Designing a minibinder against a DUF4760 domain-containing protein

The target is a DUF4760 domain-containing protein from Microbacteriaceae.

Target sequence: MDFWSQFWATMWGALAGAVVAGVLSWWVATSTLKSQASQRYEDNLDTALAKLFEAIARHISDIERWLRSGMRDITMAPFVSRLQVDVDIAWMAAKSKEDATVMLFVAKVLYVLPKTKLEWRLTELPNLVENVRAWRTDEVTTDQIVGYLDRLAESADRNVRLEL

Starting binder: DDDVDEMLKEFLSASFDGSTNPHDVALARVRFKLRRAKSYKKKFGGFDHPLARKYVKELIEDLEEALEKLEAEA

Predicted structure:
Amino acid sequence: MDFWSQFWATMWGALAGAVVAGVLSWWVATSTLKSQASQRYEDNLDTALAKLFEAIARHISDIERWLRSGMRDITMAPFVSRLQVDVDIAWMAAKSKEDATVMLFVAKVLYVLPKTKLEWRLTELPNLVENVRAWRTDEVTTDQIVGYLDRLAESADRNVRLEL
Amino acid sequence: DDDVDEMLKEFLSASFDGSTNPHDVALARVRFKLRRAKSYKKKFGGFDHPLARKYVKELIEDLEEALEKLEAEA
């Protein structure tokens, strides 16, 4: 592995981590305020999404650590099982079929994620987080986010890390 | 709501019980995902997305095939 490949992976990892951390911090702050102002009954999805975003941030950090160490030990490879649990919880927290449909497609991406190249994850997971946030703030419609997620899952199939 | 709570308890138990046989874990996860996908097909409202219709049909077919294979190995 040459210097420039390690350099770009480290830079993308740091940028990805900062984006996800910023969105997570904003999301936690706004969810807390909404929960205090509401009876909490309608905020379960936002709470589940905050946990999912936190898990994504941890996954990105684990990727950065693993790449920075130069480790090739497959037993230290970042695991995605926590992300899959968190998205399944978010699906159950969705109170409408529309929201459940979006969570189903987030899950579609995360189910393919274990096969994907780590660099693809560093690029695309922050984009996923930002687009889901944008959907929750009505900046992106449900049809738009579902289309984006479906294309993202197809892109993941083209970026499988097991190259022969 | 009671169905959702039961599904969550089964999923968490199967996913985080480190003493459980790996085959039993795989069975529990496939059964959970299949129940979730079938529950999605129930009405929650009027929303109907063609990509979701296609994906859910394919997902259920794949999960039923996986379940048959796993149950045959038991």

All structures and binding effects described here are computed, not measured.

The first step mutates Ser39 to Gly in the binder's second helix, and predicted affinity comes out even with the starting design. Neither residue makes a lasting contact with the target, although the pose shifts. The starting design remains the template, the best binder so far, on which each new step builds.

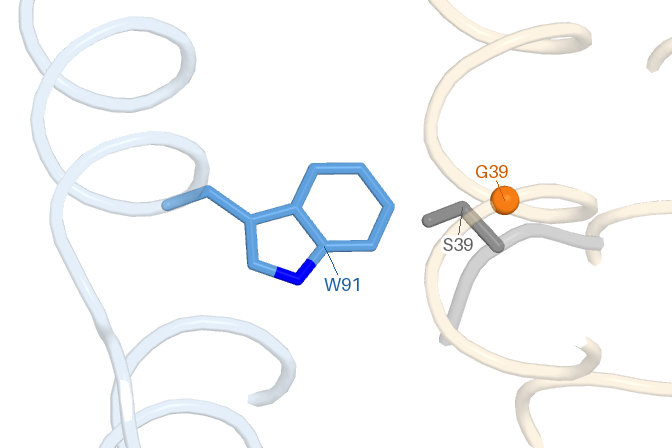
Ser39 to Gly with target Trp91, showing the old side chain in gray, the new residue in orange and the target in blue. Dashes in these pictures mark polar contacts in a single prediction; the discussion ignores those that don't recur across predictions.

When Phe32 to Arg and Val56 to Tyr are introduced together, predicted binding is weakened. In the template, Phe32 lies against target Asp88 and Met92, and Val56, in helix 3, against target Leu104. The variant has no reliable pose, so either the added charge or the added bulk could be responsible.

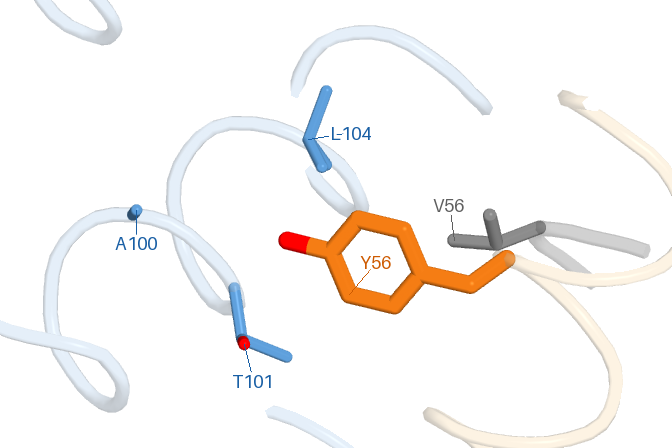
Val56 to Tyr, with target Ala100, Thr101 and Leu104.

The Lys33 to Phe variant is predicted to bind more weakly. This helix 2 lysine rests on target Tyr111, and with phenylalanine the binder cannot be placed confidently. The site may prefer a flexible, positive side chain to a rigid ring.

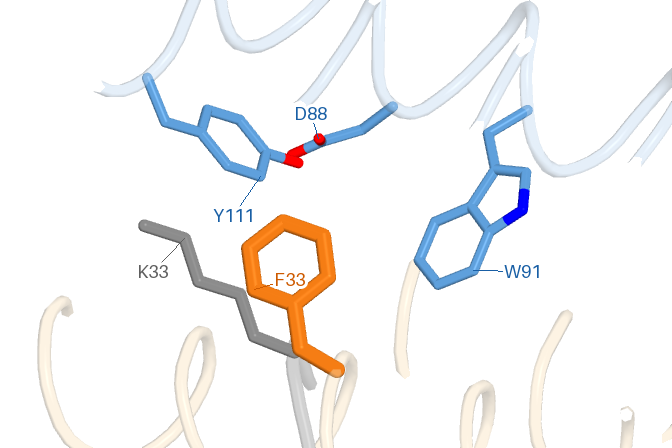
Lys33 to Phe, with target Asp88, Trp91 and Tyr111.

Computed affinity following Ser15 to Phe, Fhe32 to Leu, Arg36 to Glu and Tyr55 to Phe turns out lower. Ser15 only grazes target Val85, but the other three cover target Asp88, Trp91, Met92, Leu104 and Lys108. With all three helices altered and no dependable pose, the loss cannot be assigned to one mutation.

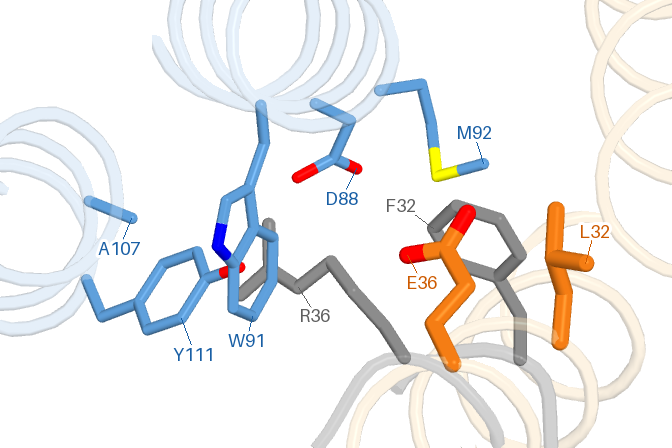
Arg36 to Glu and Phe32 to Leu, with target Asp88, Trp91 and Met92.

Judged against the template, Lys42 to Tyr with Ala52 to Val diminishes predicted binding. Lys42 has no regular partner, while Ala52 sits just within reach of target Thr101 and Phe105. A branched valine might crowd that spot, but there is no trustworthy pose to check.

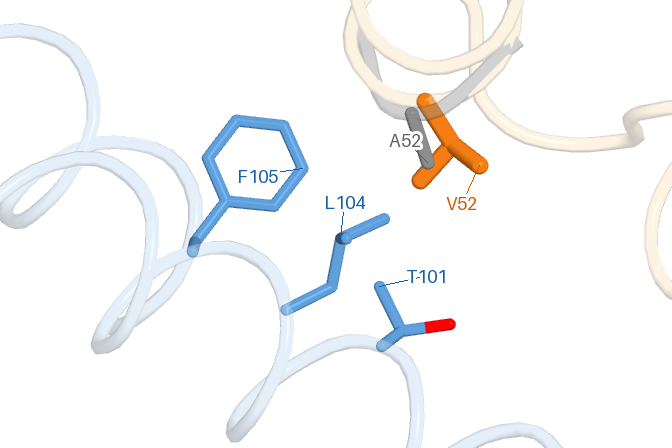
Ala52 to Val, with target Thr101, Leu104 and Phe105.

With Phe11 to Tyr, the binder is predicted to hold the target far more firmly. This helix 1 ring still lies on target Val85 and Asp88, and its new hydroxyl donates a hydrogen bond to Asp88. The pose shifts too, bringing binder Leu12 onto target Ile89 and letting binder Arg36 bond to the backbone of target Ala94. The hydroxyl probably anchors the helix by satisfying a carboxylate at no cost in packing. This variant becomes the template.

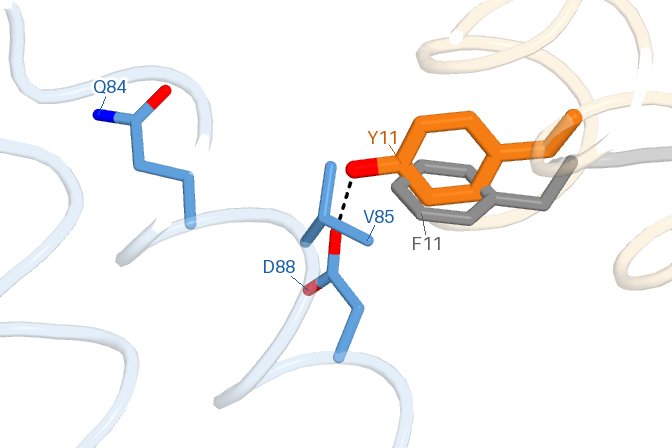
Phe11 to Tyr, with target Gln84, Val85 and Asp88.

The next step combines Tyr11 to Ile, Arg36 to Val, Phe44 to Gln and His49 to Phe, and modelled affinity comes out far behind. The replaced side chains supplied hydrogen bonds to target Asp88, Asp143 and the backbone of Trp91 and Ala94, plus aromatic packing around target Lys97. No convincing pose remains, plausibly because so many supports go at once.

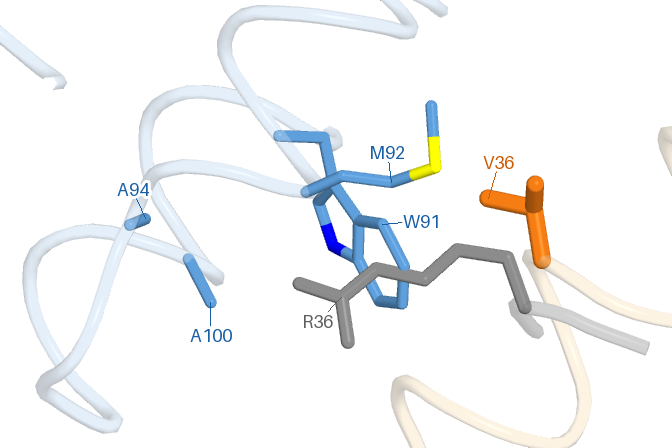
Arg36 to Val, with target Trp91, Met92 and Ala94.

When Thr20 to Ser, Arg36 to Ser, Ala37 to Phe and Lys43 to Arg are introduced, predicted binding is improved. In helix 2, Ser36 gives up arginine's backbone bonds but packs against target Trp91 and hydrogen-bonds to it. Phe37 covers target Trp91 and Leu104, where alanine hardly reached the tryptophan. Loop residue 20 stays off the interface, and residue 43 stays at its edge.

Elsewhere, binder Lys33 gains a salt bridge to target Asp88 and a hydrogen bond to Tyr111. Binder Tyr40 trades target Thr101 and Leu104 for Trp91, and binder Leu8 loses its packing on target Met92. A small residue beside a large ring may fit the tryptophan better, though no mutation is tested alone. All four are carried forward.

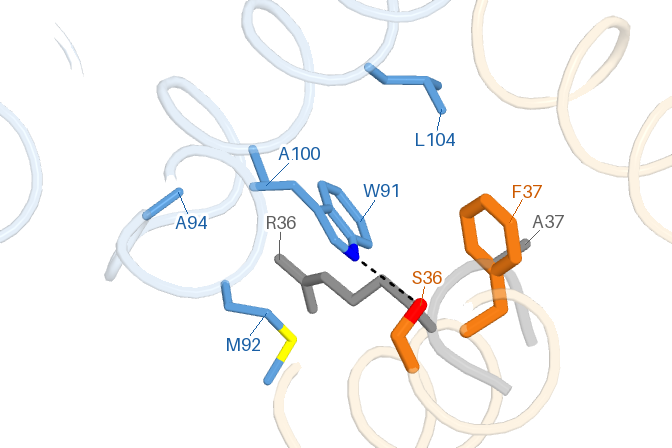
Arg36 to Ser and Ala37 to Phe, with target Trp91, Met92, Ala94 and Leu104.

All told, the variant with Lys9 to Asp and His49 to Phe is predicted to bind far more weakly. Loop residue 49 loses its hydrogen bond to target Asp143, yet packs against Thr101, Thr142, Asp143 and Val146. Position 9, in helix 1, has no stable contact either way. The lost bond or the charge reversal could matter, but the contacts do not explain so large a drop.

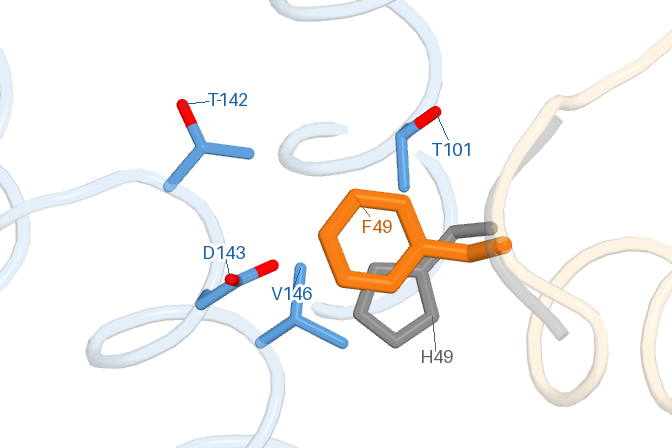
His49 to Phe, with target Thr101, Thr142, Asp143 and Val146.

Predicted affinity following Tyr40 to Phe and Phe44 to Tyr turns out higher. In helix 2, Phe40 keeps target Trp91 and Ala100 and adds Lys97. Tyr44 retains its contacts with target Ser96 and Lys97 and now hydrogen-bonds to the backbone of Lys95. A hydroxyl seems more useful beside this target loop than against the nonpolar patch, although the two effects are not separated. Both mutations join the template.

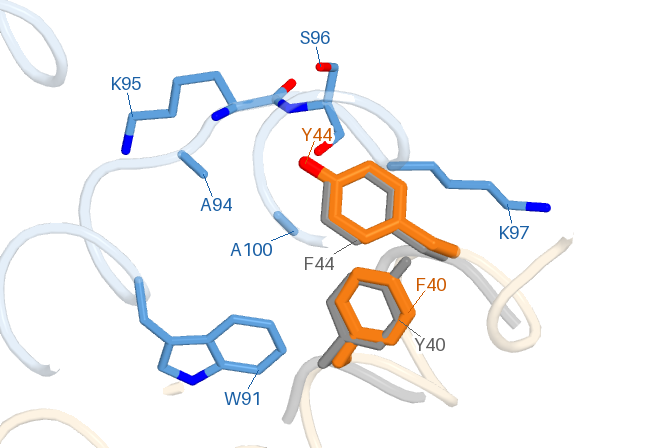
Tyr40 to Phe and Phe44 to Tyr, with target Trp91, Lys95, Ser96, Lys97 and Ala100.

Asp5 to Gln confers no appreciable change in predicted binding. Either side chain merely brushes target Met92 from helix 1, and the template keeps aspartate.

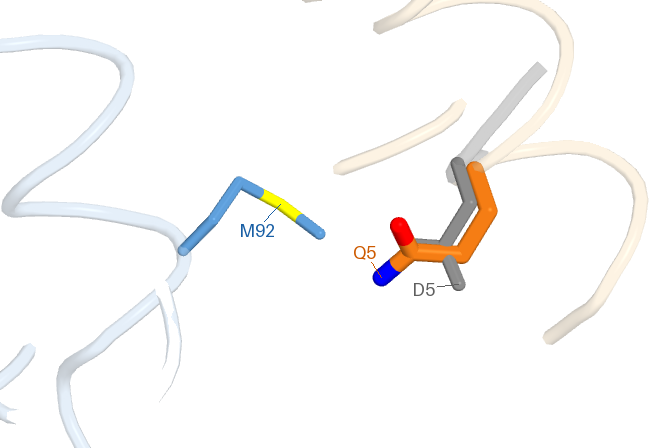
Asp5 to Gln, with target Met92.

With Phe32 to Ile and Ala52 to Trp, the binder is expected to hold the target far less firmly. The ring lying on target Asp88 and Met92 is removed, and a bulky indole replaces a methyl already touching target Phe105. No reliable pose emerges. Crowding at 52 would fit the earlier valine result, but every replacement of Phe32 has also accompanied a loss.

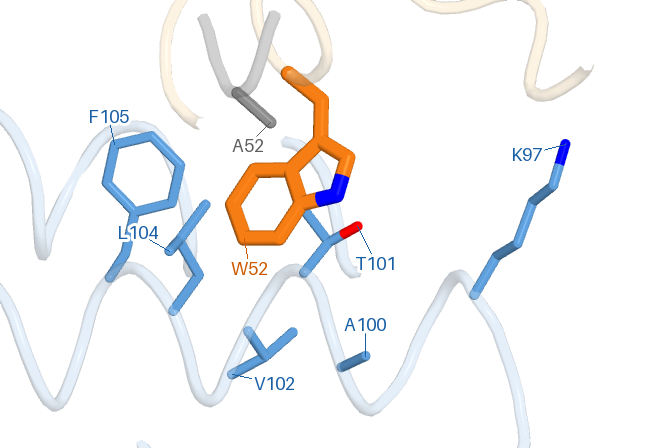
Ala52 to Trp, laid onto the template's pose, with target Thr101, Leu104 and Phe105.

The computed affinity of His49 to Phe alone, set against the template, comes out even. The bond to target Asp143 and contact with Val146 give way to packing on Thr101, Thr142 and Asp143, while binder Leu8 regains target Met92. This casts suspicion on Lys9 to Asp in the earlier pair, though the template has changed since. His49 stays.

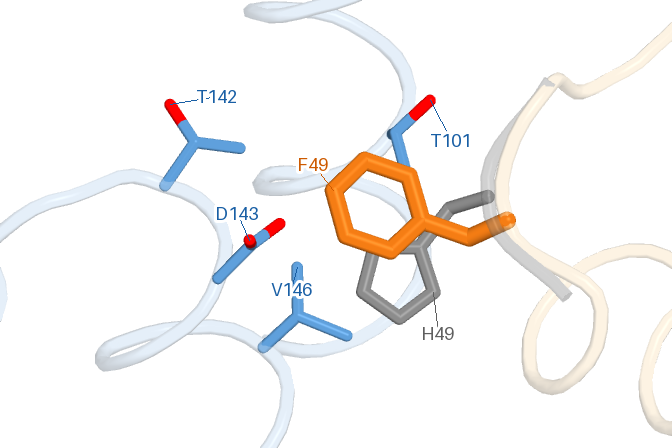
His49 to Phe, with target Thr101, Thr142, Asp143 and Val146.

When Leu8 to Gln, Phe47 to Tyr, His49 to Asn and Leu51 to Ala are introduced, predicted binding is greatly weakened. Residue 8 remains peripheral. Tyr47 gains a hydrogen bond to target Trp91, but Asn49 loses target Asp143, and Ala51 gives up most of leucine's contact with target Phe105 and Val146. Binder Phe32 and Lys33 also lose their hold on target Asp88, and Ser36 its bond to target Trp91, suggesting that the disturbance spreads to helix 2.

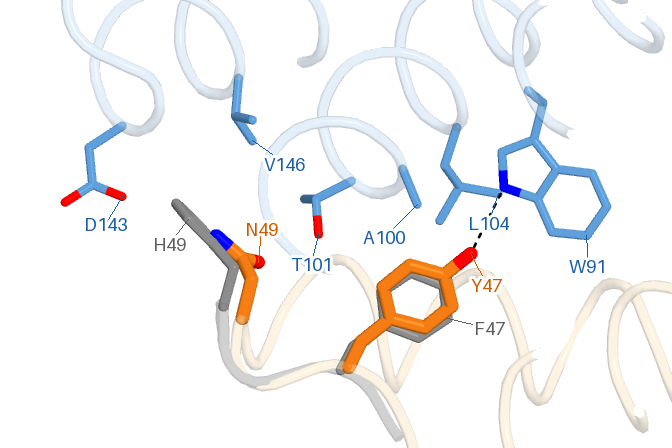
Phe47 to Tyr and His49 to Asn, with target Trp91, Thr101, Leu104 and Asp143.

The variant with His49 to Phe and Leu51 to Lys is predicted to bind far more weakly. In helix 3, Lys51 forms a salt bridge with target Asp150 but abandons Phe105 and Val146, while binder Phe49 rests on target Thr101 and Thr142. Since Phe49 alone is neutral on this template, the lysine is the likely cause. The ion pair apparently cannot repay the lost hydrophobic packing.

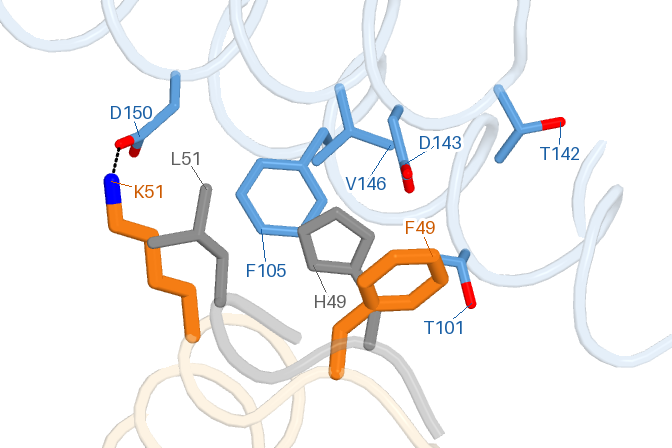
His49 to Phe and Leu51 to Lys, with target Phe105, Asp143, Val146 and Asp150.

Modelled affinity following Ser36 to Thr turns out lower. Threonine still touches target Trp91 but no longer hydrogen-bonds to it, and binder Leu12 leaves target Ile89. New contacts from the binder's loop to target Ala100 and Thr101 do not compensate. The extra methyl may turn the hydroxyl away from its partner.

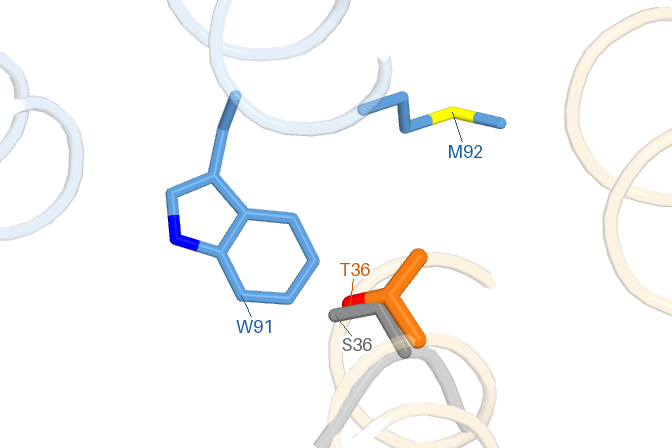
Ser36 to Thr, with target Trp91 and Met92.

Judged against the template, Ser15 to Ala leaves predicted binding about the same. Both residues skim target Val85. Binder Leu8 picks up target Met92 and binder Gly46 makes a backbone bond to target Lys97, perhaps offsetting the loss of His49's bond to target Asp143. Serine is retained.

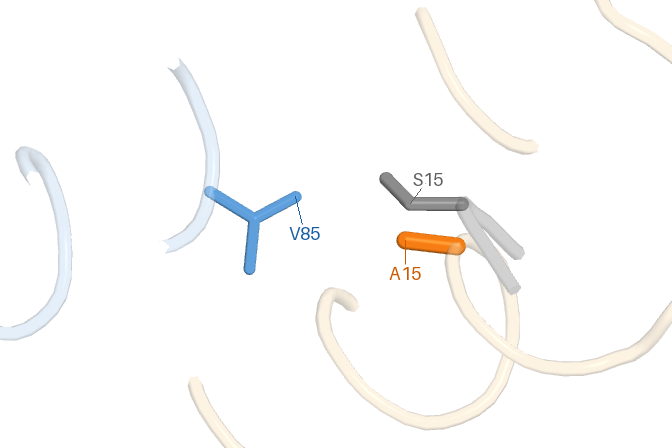
Ser15 to Ala, with target Val85.

With Phe37 to Tyr, the binder is predicted to hold the target about as firmly. Either ring covers target Trp91 and Leu104, so the hydroxyl seems to add little. Binder Leu12 gains target Tyr41 while binder Val56 loses target Leu104, and the template is unchanged.

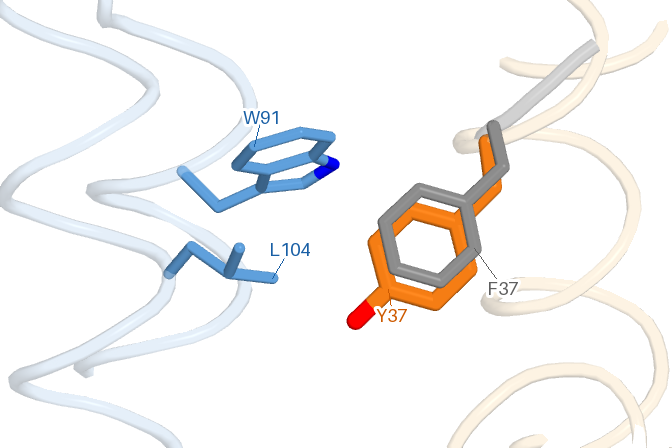
Phe37 to Tyr, with target Trp91 and Leu104.

For Asp5 to Gln with Arg43 to Glu, predicted affinity comes out even. Residue 5 still only grazes target Met92. Glu43 removes a positive charge near target Lys95 but finds no steady partner, suggesting that the repulsion costs little. Neither mutation is kept.

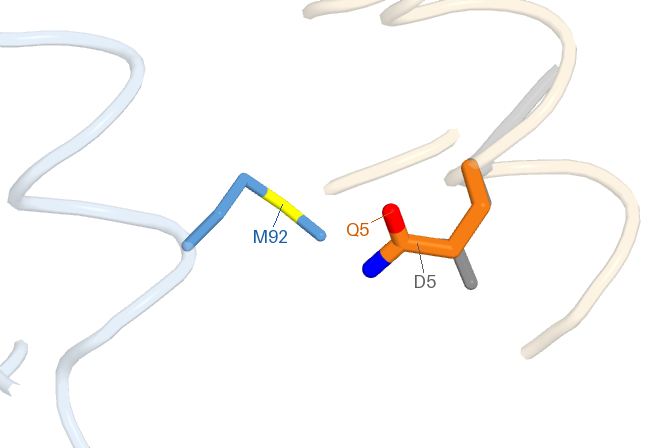
Asp5 to Gln, with target Met92.

The best design overall carries Phe11 to Tyr, Thr20 to Ser, Arg36 to Ser, Ala37 to Phe, Tyr40 to Phe, Lys43 to Arg and Phe44 to Tyr. It is predicted to bind far better than the start, with a confidently modelled interface.

Final binder: DDDVDEMLKEYLSASFDGSSNPHDVALARVRFKLRSFKSFKKRYGGFDHPLARKYVKELIEDLEEALEKLEAEA

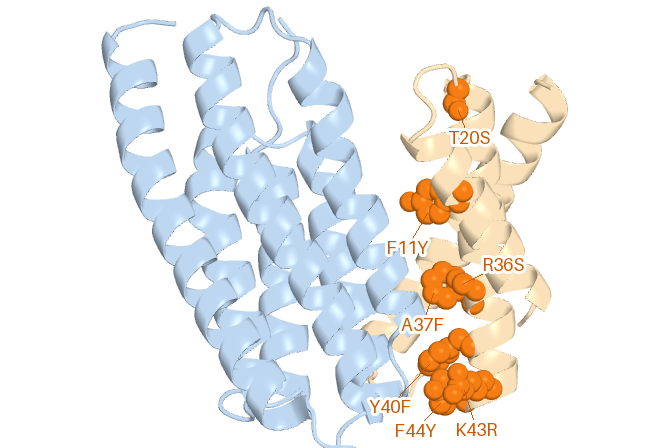
The final complex, with the target pale blue, the binder pale orange and the side chains that differ from the start as orange spheres.

For this target, the predictions favor a hydrophobic face edged with well-placed polar groups. At target Asp88, the clearest preference is for a tyrosine at binder position 11 that both packs and donates a hydrogen bond, supported by Phe32 and a positive Lys33. Around target Trp91 and Leu104, they favor a small serine at binder position 36 among rings at 37, 40 and 47, with phenylalanine or tyrosine serving equally at 37. Binder Tyr44 reaches the backbone of the target loop at Lys95, and Leu51 supplies nonpolar cover for target Phe105 and Val146.

Binder positions 5, 15, 39, 43 and 49 appear to allow some variation. The predictions argue against phenylalanine at 33, threonine at 36 and trading the packing at 51 for a salt bridge. Less certainly, since these changes come only in combinations, they also disfavor replacing Phe32, enlarging Ala52 and reversing the charge of Lys9.